Interviewer: How does an antibody grip a surface that mixes exposed hydrophobic side chains with charged ones that are costly to pull out of water? That is the problem on the PH domain of human Rho guanine nucleotide exchange factor 16.

The target is: WLLKRGELFLVEETGLFRKIASRPTCYLFLFNDVLVVTKKKSEESYMVQDYAQMNHIQVEKIEPSELPLPGGGNRSSSVPHPFQVTLLRNSEGRQEQLLLSSDSASDRARWIVALTHSER

The starting Fv is: VH: QVQLVQSGAEVKKPGASVKVSCKASGYTFTHYIMHWVRQAPGQGLEWMGYILPKYDEPSYHQNFKDRVTMTRDTSISTAYMELSRLRSDDTAVYYCARVINRFIVAQGLDIWGQGTTVTVSS VL: DIVMSQSPSSLSASVGDRVTITCKSSQSIESIYYDENLLAWYQQKPGKSPKLLIYWASFLQSGVPDRFSGSGSGTDFTLTISSLQPEDFATYYCQQSFSGYTFGQGTKLEIK

Structure prediction before any mutation:
């Protein structure tokens, strides 16, 4: 069953192409046993990008000071509330990492709690 | 000074195993994925796999998955690659290499070890 | 595995020449997460470890001279050296990092 869903921003480390376009996002669907990573195409349409079983999910709170600074770049470096989701085995059996940002510290905390919840 | 220093050259017989070490310094070892790449004499580069040191999670190329073990010891910032059941065509220089970015895995390998020559001969 | 095919296998050129090396992947290597092509270029001199030149097809690594540039998308990629210098004679490798991190077979650049 579905536990949580929502859109999150991918953090732009360098900000090269993305500083002049819309910020990249992903849309997560968290079920009790699987996390599904999608790209939202419209209000009613989502394209599956990846997935992993919940026992292969690791999540880590990231302090903004841990992010590499761009070398005096011409992009916005504001990353309000970063956290990292690691898929230890994704849909193709490989490791993948997502550096994400949420709108508030409380929203980040709720995502971290939800993503660290282990199935019985 | 970010650097990777590998163990010395090895000479092995067919059927033996070799364990190559790669000691990291100048950065937080657990923050970066470590790759292993080999190069046979006069040949190109061959990717073998990587390890995510924070979680002790390796991923192997299918050609090596039955014979390779990638591990690490975070207390001494050292990664290891062990290749078993050696054959003469395993003769190569073996490199460890670090991913450029802690948070974006698929950018490239910016720091390389000096290489470890492994010779397998009867 | 994604096969990376480089062309040419070897190349002779003079100092000051413009050199182009191509790399073709057996499938698209564009990331859906980053909207970037997951291709890197490396330089290797005899007896030395590889040196990263270009990542994400066109981004120049810090400390690499701006005579090096990368371009391409999807399956077809190029490395260009705009004015060849004596220190540029080496072997060049492309590498995809989309699935399995495979390298091209290499292109040896020799002095003419």
């Amino acid at each position: 069953w579905l536990l949580k869903r929502g859109e999150l921003f991918l953090v732009e480390e360098t900000g090269l192409f993305r500083k002049i376009a819309s910020r990249p996002t992903c849309y997560l669907f968290l079920f009790n046993d699987v996390l599904v990573v999608t790209k939202k195409k419209s209000e009613e349409s989502y394209m599956v990008q990846d997935y992993a079983q919940m026992n292969h999910i690791q999540v880590e709170k990231i302090e903004p000071s841990e992010l590499p600074l761009p070398g005096g770049g011409n992009r916005s470096s504001s990353v309000p509330h970063p956290f990292q989701v690691t898929l230890l085995r994704n849909s193709e059996g490989r490791q993948e990492q997502l550096l994400l940002s949420s709108d508030s510290a409380s929203d980040r905390a709720r995502w971290i709690v939800a993503l660290t919840h282990s199935e019985r | 000074q970010v650097q990777l220093v590998q163990s010395g050259a090895e000479v092995k017989k067919p059927g033996a195993s070799v364990k190559v070490s790669c000691k990291a310094s100048g950065y937080t070892f657990t923050h970066y994925i470590m790759h292993w790449v080999r190069q046979a004499p006069g040949q190109g580069l061959e990717w073998m796999g990587y390890i995510l040191p924070k979680y002790d999670e390796p991923s192997y190329h299918q050609n090596f998955k039955d014979r390779v073990t990638m591990t690490r010891d975070t207390s001494i910032s050292t990664a290891y690659m062990e290749l078993s059941r050696l054959r003469s065509d395993d003769t190569a220089v073996y490199y460890c290499a670090r991913v450029i970015n802690r948070f974006i895995v698929a950018q490239g390998l910016d720091i390389w070890g000096q290489g470890t020559t492994v010779t397998v001969s009867s | 595995d994604i096969v990376m095919s480089q062309s040419p296998s070897s190349l002779s050129a003079s100092v000051g020449d413009r050199v182009t090396i191509t790399c073709k992947s057996s499938q698209s290597i564009e990331s859906i997460y980053y909207d970037e092509n997951l291709l890197a270029w490396y330089q290797q001199k005899p007896g030395k470890s590889p040196k990263l030149l270009i990542y994400w097809a066109s981004f120049l690594q810090s400390g690499v001279p701006d005579r090096f540039s990368g371009s391409g998308s999807g399956t077809d990629f190029t490395l260009t050296i705009s004015s060849l210098q004596p220190e540029d004679f080496a072997t060049y490798y492309c590498q995809q990092s989309f699935s399995g991190y495979t390298f091209g077979q290499g292109t040896k650049l020799e002095i003419k």

Designer: Every structure and binding outcome here is predicted rather than measured. Numbering runs sequentially along each chain. H: and L: mark the binder's heavy and light chains, and unprefixed residues are the target's. The baseline is the best design so far.

Interviewer: L:Phe59 in CDR-L2 rests against Leu16 and Phe17, while L:Gly100 in CDR-L3 grazes Arg94. What's the likely effect of L:Phe59Asn/L:Gly100Asp?

Designer: Likely a loss in binding. No reliable pose emerges, so lost aromatic packing is only a possible cause.

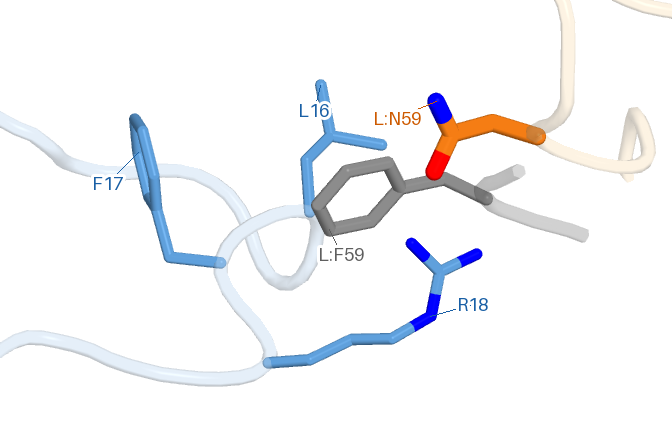
L:Phe59Asn near Leu16, Phe17 and Arg18, with the old side chain gray, the new orange and target residues blue. Each close-up shows one of several predicted models, with close polar atoms joined by dashes; the text goes by what most predictions agree on, which may be fewer bonds.

Interviewer: H:Asn101 in CDR-H3 hydrogen-bonds to Glu13. Would you expect H:Asn101Pro/L:Phe59Asn to help engagement?

Designer: No, it should hinder it severely. The pose is again uncertain. Proline cannot donate that bond and may distort the loop.

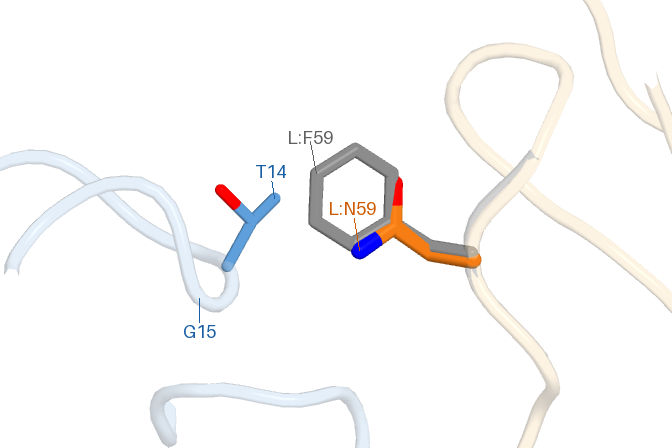
L:Phe59Asn near Thr14 and Gly15, with the old binder laid onto the new pose.

Interviewer: In CDR-L3, L:Phe98 and L:Gly100 only brush Arg94. Does L:Phe98Arg/L:Gly100Asp strengthen the hold?

Designer: Yes, predicted binding strengthens greatly, making this the baseline. L:Arg98 forms a salt bridge with Glu92, while L:Asp100 has no steady partner. Charge pairing plausibly helps, though the mutations share the credit.

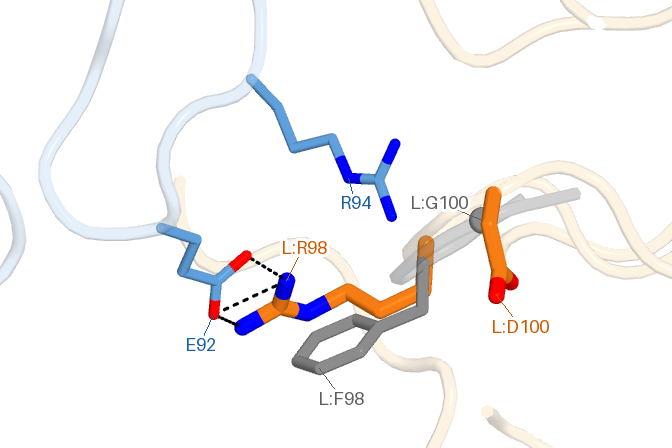
L:Phe98Arg/L:Gly100Asp beside Glu92 and Arg94.

Interviewer: H:Glu57 in CDR-H2 leans on Leu88, and its backbone hydrogen-bonds to Gln95. Any binding benefit from H:Glu57Ala?

Designer: No predicted benefit, no harm. The Leu88 contact goes but the backbone bond survives, suggesting the side chain is dispensable.

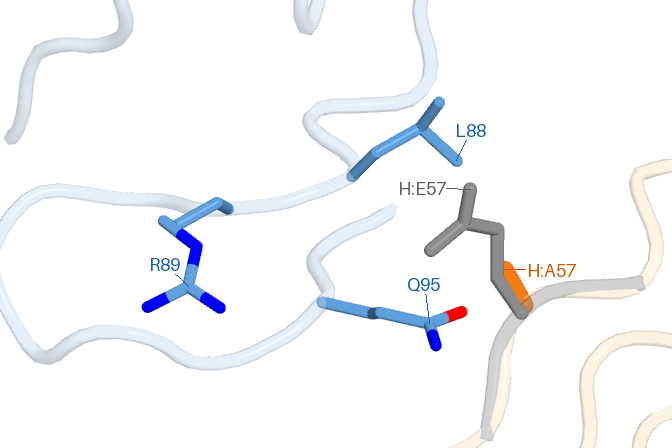
H:Glu57Ala near Leu88, Arg89 and Gln95.

Interviewer: H:Asn101 bonds to Glu13, and L:Asp100 is unpartnered. Does H:Asn101Ser/L:Asp100Gly undermine the baseline?

Designer: No, it is predicted to keep pace. Serine preserves the bond, and glycine skims Arg94. That hints that L:Arg98 matters more than L:Asp100.

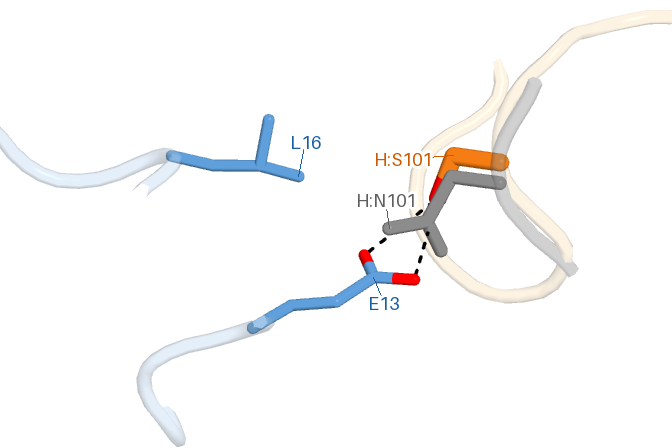
H:Asn101Ser beside Glu13 and Leu16.

Interviewer: H:Ala106 in CDR-H3 makes no lasting contact. What's the likely effect of H:Ala106His?

Designer: Likely a gain, and it joins the baseline. Histidine packs against Glu96 and hydrogen-bonds to it, apparently spanning a gap that alanine cannot.

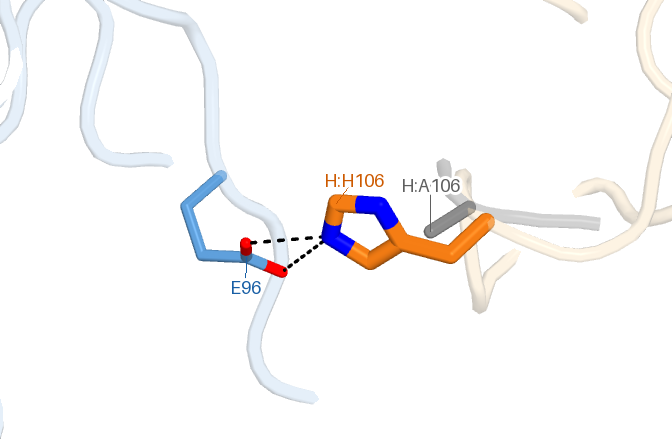
H:Ala106His beside Glu96.

Interviewer: L:Ile32 in CDR-L1 sits against Gln49. Would you expect L:Ile32Thr to help?

Designer: No, modelled engagement seems unaffected. The smaller threonine hardly reaches Gln49, so that packing probably contributes little.

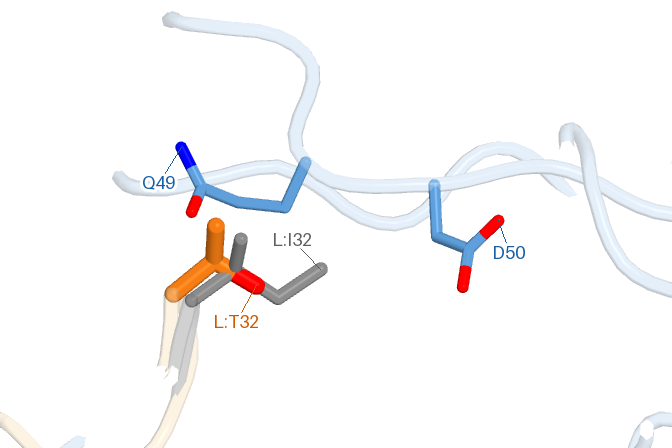
L:Ile32Thr near Gln49 and Asp50.

Interviewer: H:Pro58 in CDR-H2 just reaches Gln95. Does H:Pro58Thr strengthen the hold?

Designer: No, predicted binding stays roughly level. Threonine only brushes Arg89 and Gln95, as befits a peripheral position.

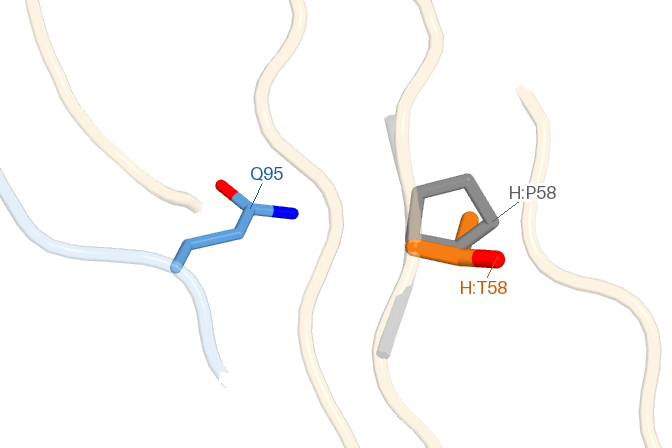
H:Pro58Thr near Gln95.

Interviewer: In CDR-H3, H:Asn101 bonds to Glu13, H:His106 bonds to Glu96, and H:Asp110 has no steady target contact. Any benefit from H:Asn101Asp/H:His106Thr/H:Asp110Gly?

Designer: None. It's a large predicted liability. Both bonds vanish: H:Asp101 grazes Phe17, H:Thr106 grazes Arg94, and H:Gly110 stays unengaged. Glu13 may repel aspartate and glycine may loosen the loop, but the effects cannot be separated.

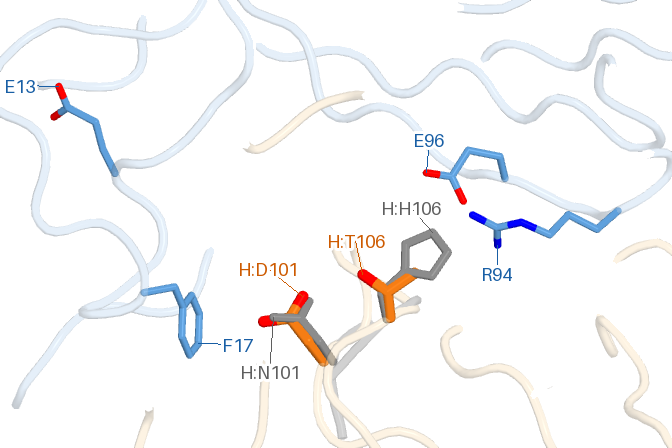
H:Asn101Asp/H:His106Thr with Glu13, Phe17, Arg94 and Glu96.

Interviewer: H:Val105 in CDR-H3 packs against Gln97. Does H:Val105Glu undermine the baseline?

Designer: Yes, slightly, in the prediction. Glutamate contacts Glu96 and Gln97 and bonds to the latter's backbone, but repulsion from Glu96 probably outweighs this.

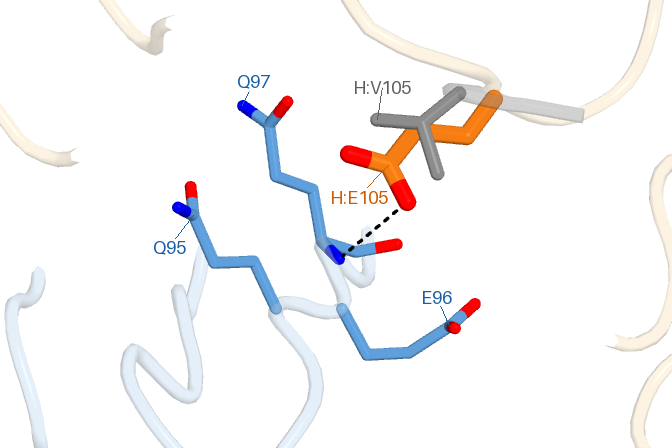
H:Val105Glu beside Gln95, Glu96 and Gln97.

Interviewer: H:Leu52 in CDR-H2 touches Gln95, H:Val105 touches Gln97, and L:Phe59 touches Leu16. What's the likely effect of H:Leu52Asn/H:Val105Met/L:Phe59Asn?

Designer: Likely a gain, and all three carry forward. H:Asn52 hydrogen-bonds to Gln95, H:Met105 lies along Gln95, Glu96 and Gln97, and the CDR-H3 backbone gains bonds to Gln97. L:Asn59 has no stable contact, so it may simply be tolerated alongside a better heavy-chain fit.

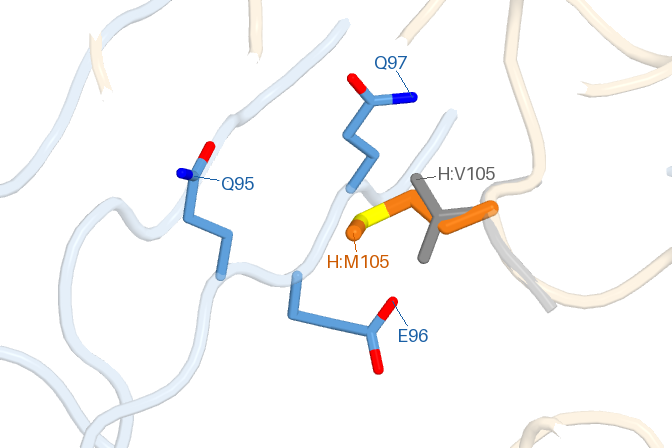
H:Val105Met beside Gln95, Glu96 and Gln97.

Interviewer: H:Glu57 now pairs with Arg89, besides contacting Leu88 and Gln95. Would you expect H:Glu57Ala to help here?

Designer: No, computed engagement seems unaffected. The backbone bond to Gln95 persists, and the lost salt bridge appears to be worth little.

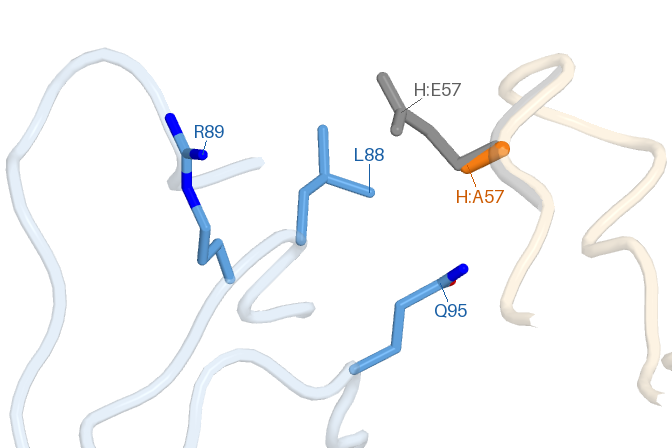
H:Glu57Ala with Leu88, Arg89 and Gln95.

Interviewer: H:Gln107 in CDR-H3 lacks a consistent target partner. Does H:Gln107Ala strengthen the hold?

Designer: Yes, it strengthens predicted binding and enters the baseline. Alanine scarcely meets Leu16, but H:Ile100 and H:Asn101 now pack there, and H:Asn101 bonds to the Thr14 backbone. Removing bulk may let these neighbours settle closer.

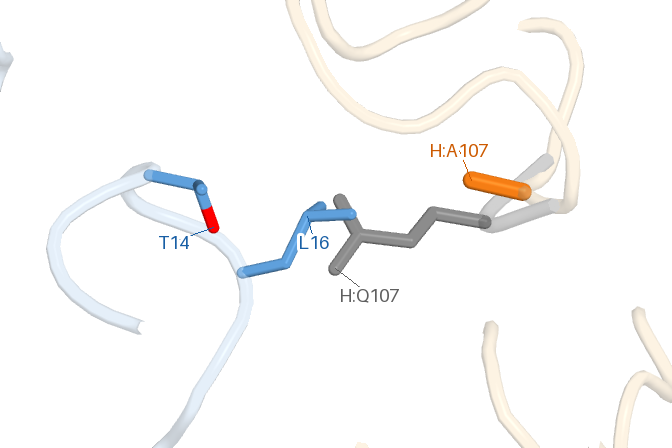
H:Gln107Ala near Thr14 and Leu16.

Interviewer: H:Asn101 holds Thr14 and Leu16, while L:Glu36 in CDR-L1 skims Phe17. Any benefit from H:Asn101Leu/L:Glu36Val?

Designer: Neither benefit nor harm is predicted. Leucine packs against Glu13 and Thr14, and valine against Phe17, perhaps offsetting the lost hydrogen bond.

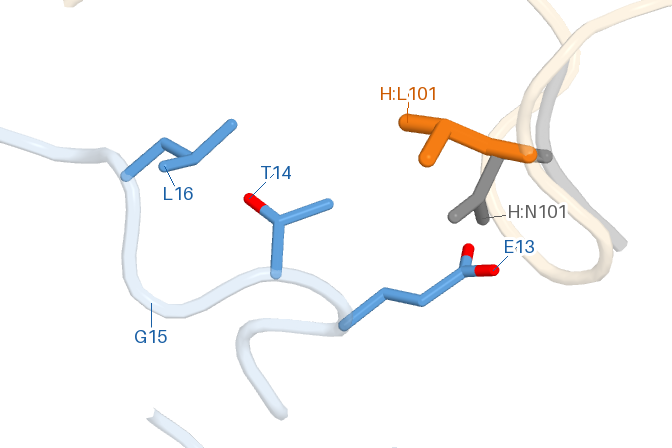
H:Asn101Leu with Glu13, Thr14, Gly15 and Leu16.

Interviewer: H:Glu57 contacts Leu88 and Gln95, and L:Gln61 in CDR-L2 has no steady contact. Does H:Glu57Ala/L:Gln61Ala undermine the baseline?

Designer: No, it should keep pace. H:Ala57 retains the backbone bond and L:Ala61 remains unengaged, so little seems to be sacrificed.

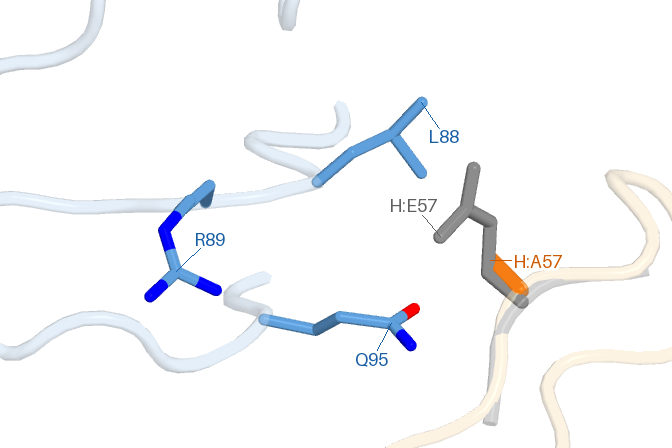
H:Glu57Ala beside Leu88, Arg89 and Gln95.

Interviewer: H:Glu57 and H:Asn101 have those same partners, and H:Met105 spans Gln95 to Gln97. What's the likely effect of H:Glu57Ala/H:Asn101Gly/H:Met105Ile?

Designer: Likely a loss. Glycine gives up the Thr14 bond and only grazes Leu16, while isoleucine reaches just Gln97. Since H:Glu57Ala is neutral elsewhere, the CDR-H3 mutations are the likelier causes.

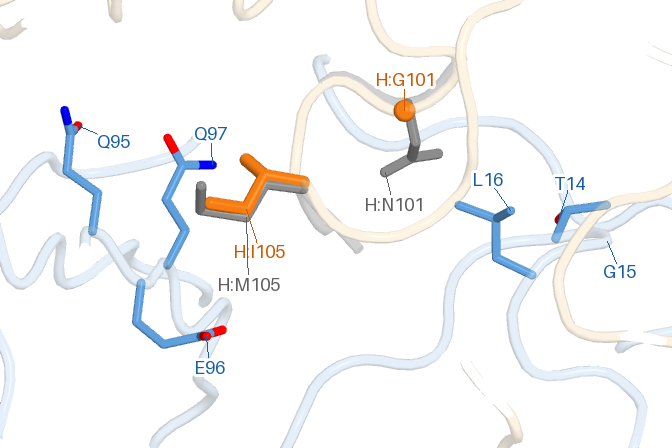
H:Asn101Gly/H:Met105Ile with Thr14 to Leu16 and Gln95 to Gln97.

Interviewer: H:Ile33 in CDR-H1 brushes Gln97, with H:Glu57 and H:Met105 placed as before. Would you expect H:Ile33Trp/H:Glu57Ala/H:Met105Gln to help?

Designer: No, it should hinder engagement. Tryptophan meets Gln95 and alanine keeps the backbone bond, but glutamine hardly reaches Gln97. Lost methionine packing or tryptophan's bulk could be responsible.

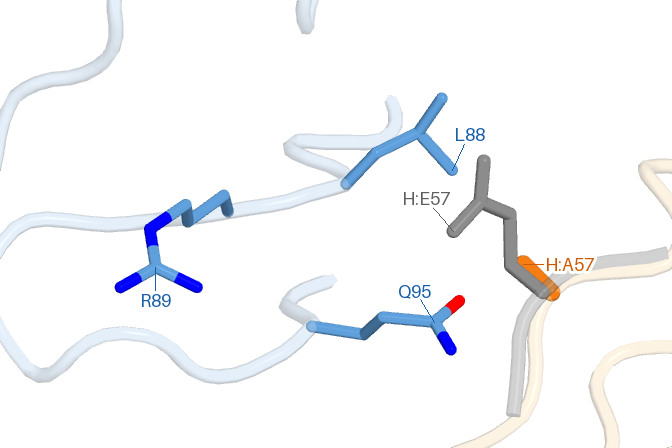
H:Glu57Ala alongside Leu88, Arg89 and Gln95.

Interviewer: Which design comes out best?

Designer: The one carrying H:Leu52Asn/H:Val105Met/H:Ala106His/H:Gln107Ala and L:Phe59Asn/L:Phe98Arg/L:Gly100Asp. It has a confidently modelled interface and is predicted to bind far better than the start.

Its sequence is: VH: QVQLVQSGAEVKKPGASVKVSCKASGYTFTHYIMHWVRQAPGQGLEWMGYINPKYDEPSYHQNFKDRVTMTRDTSISTAYMELSRLRSDDTAVYYCARVINRFIMHAGLDIWGQGTTVTVSS VL: DIVMSQSPSSLSASVGDRVTITCKSSQSIESIYYDENLLAWYQQKPGKSPKLLIYWASNLQSGVPDRFSGSGSGTDFTLTISSLQPEDFATYYCQQSRSDYTFGQGTKLEIK

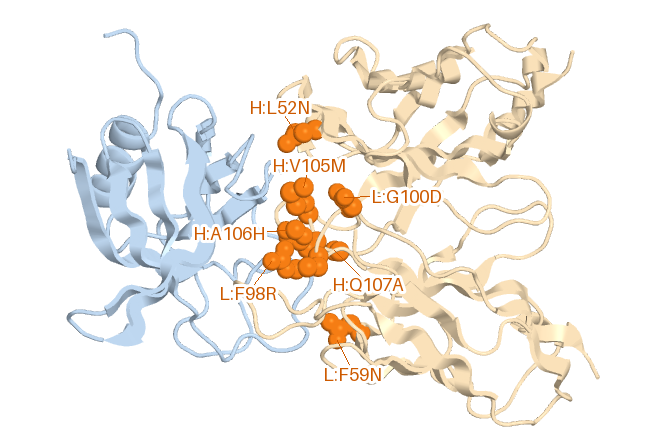
The final complex, with the target pale blue, the binder pale orange and side chains that differ from the start as orange spheres.

Interviewer: What does this target want from a binder?

Designer: The predictions favor hydrophobic packing bordered by matched charges. H:Phe103 covers Ile62, Leu67 and Leu99, while H:Ile104 and L:Trp56 cover Leu16 and Phe17. H:Tyr55 and L:Tyr33 add aromatic packing, and H:Lys54 and H:Arg102 pair with Glu60, the arginine also with Glu66. These positions are never varied, so their roles rest on modelled contacts alone.

Among the varied positions, the predictions most clearly favor histidine at H:106, bonding to Glu96, and a small side chain at H:107. In combinations, they favor a positive charge at L:98 for Glu92, a hydrogen-bonding amide at H:52 for Gln95, and a long, flexible, nonpolar side chain at H:105. Positions H:57, H:58 and L:32 look forgiving. The predictions argue against an acid at H:105 and, more tentatively, against proline, glycine or aspartate at H:101.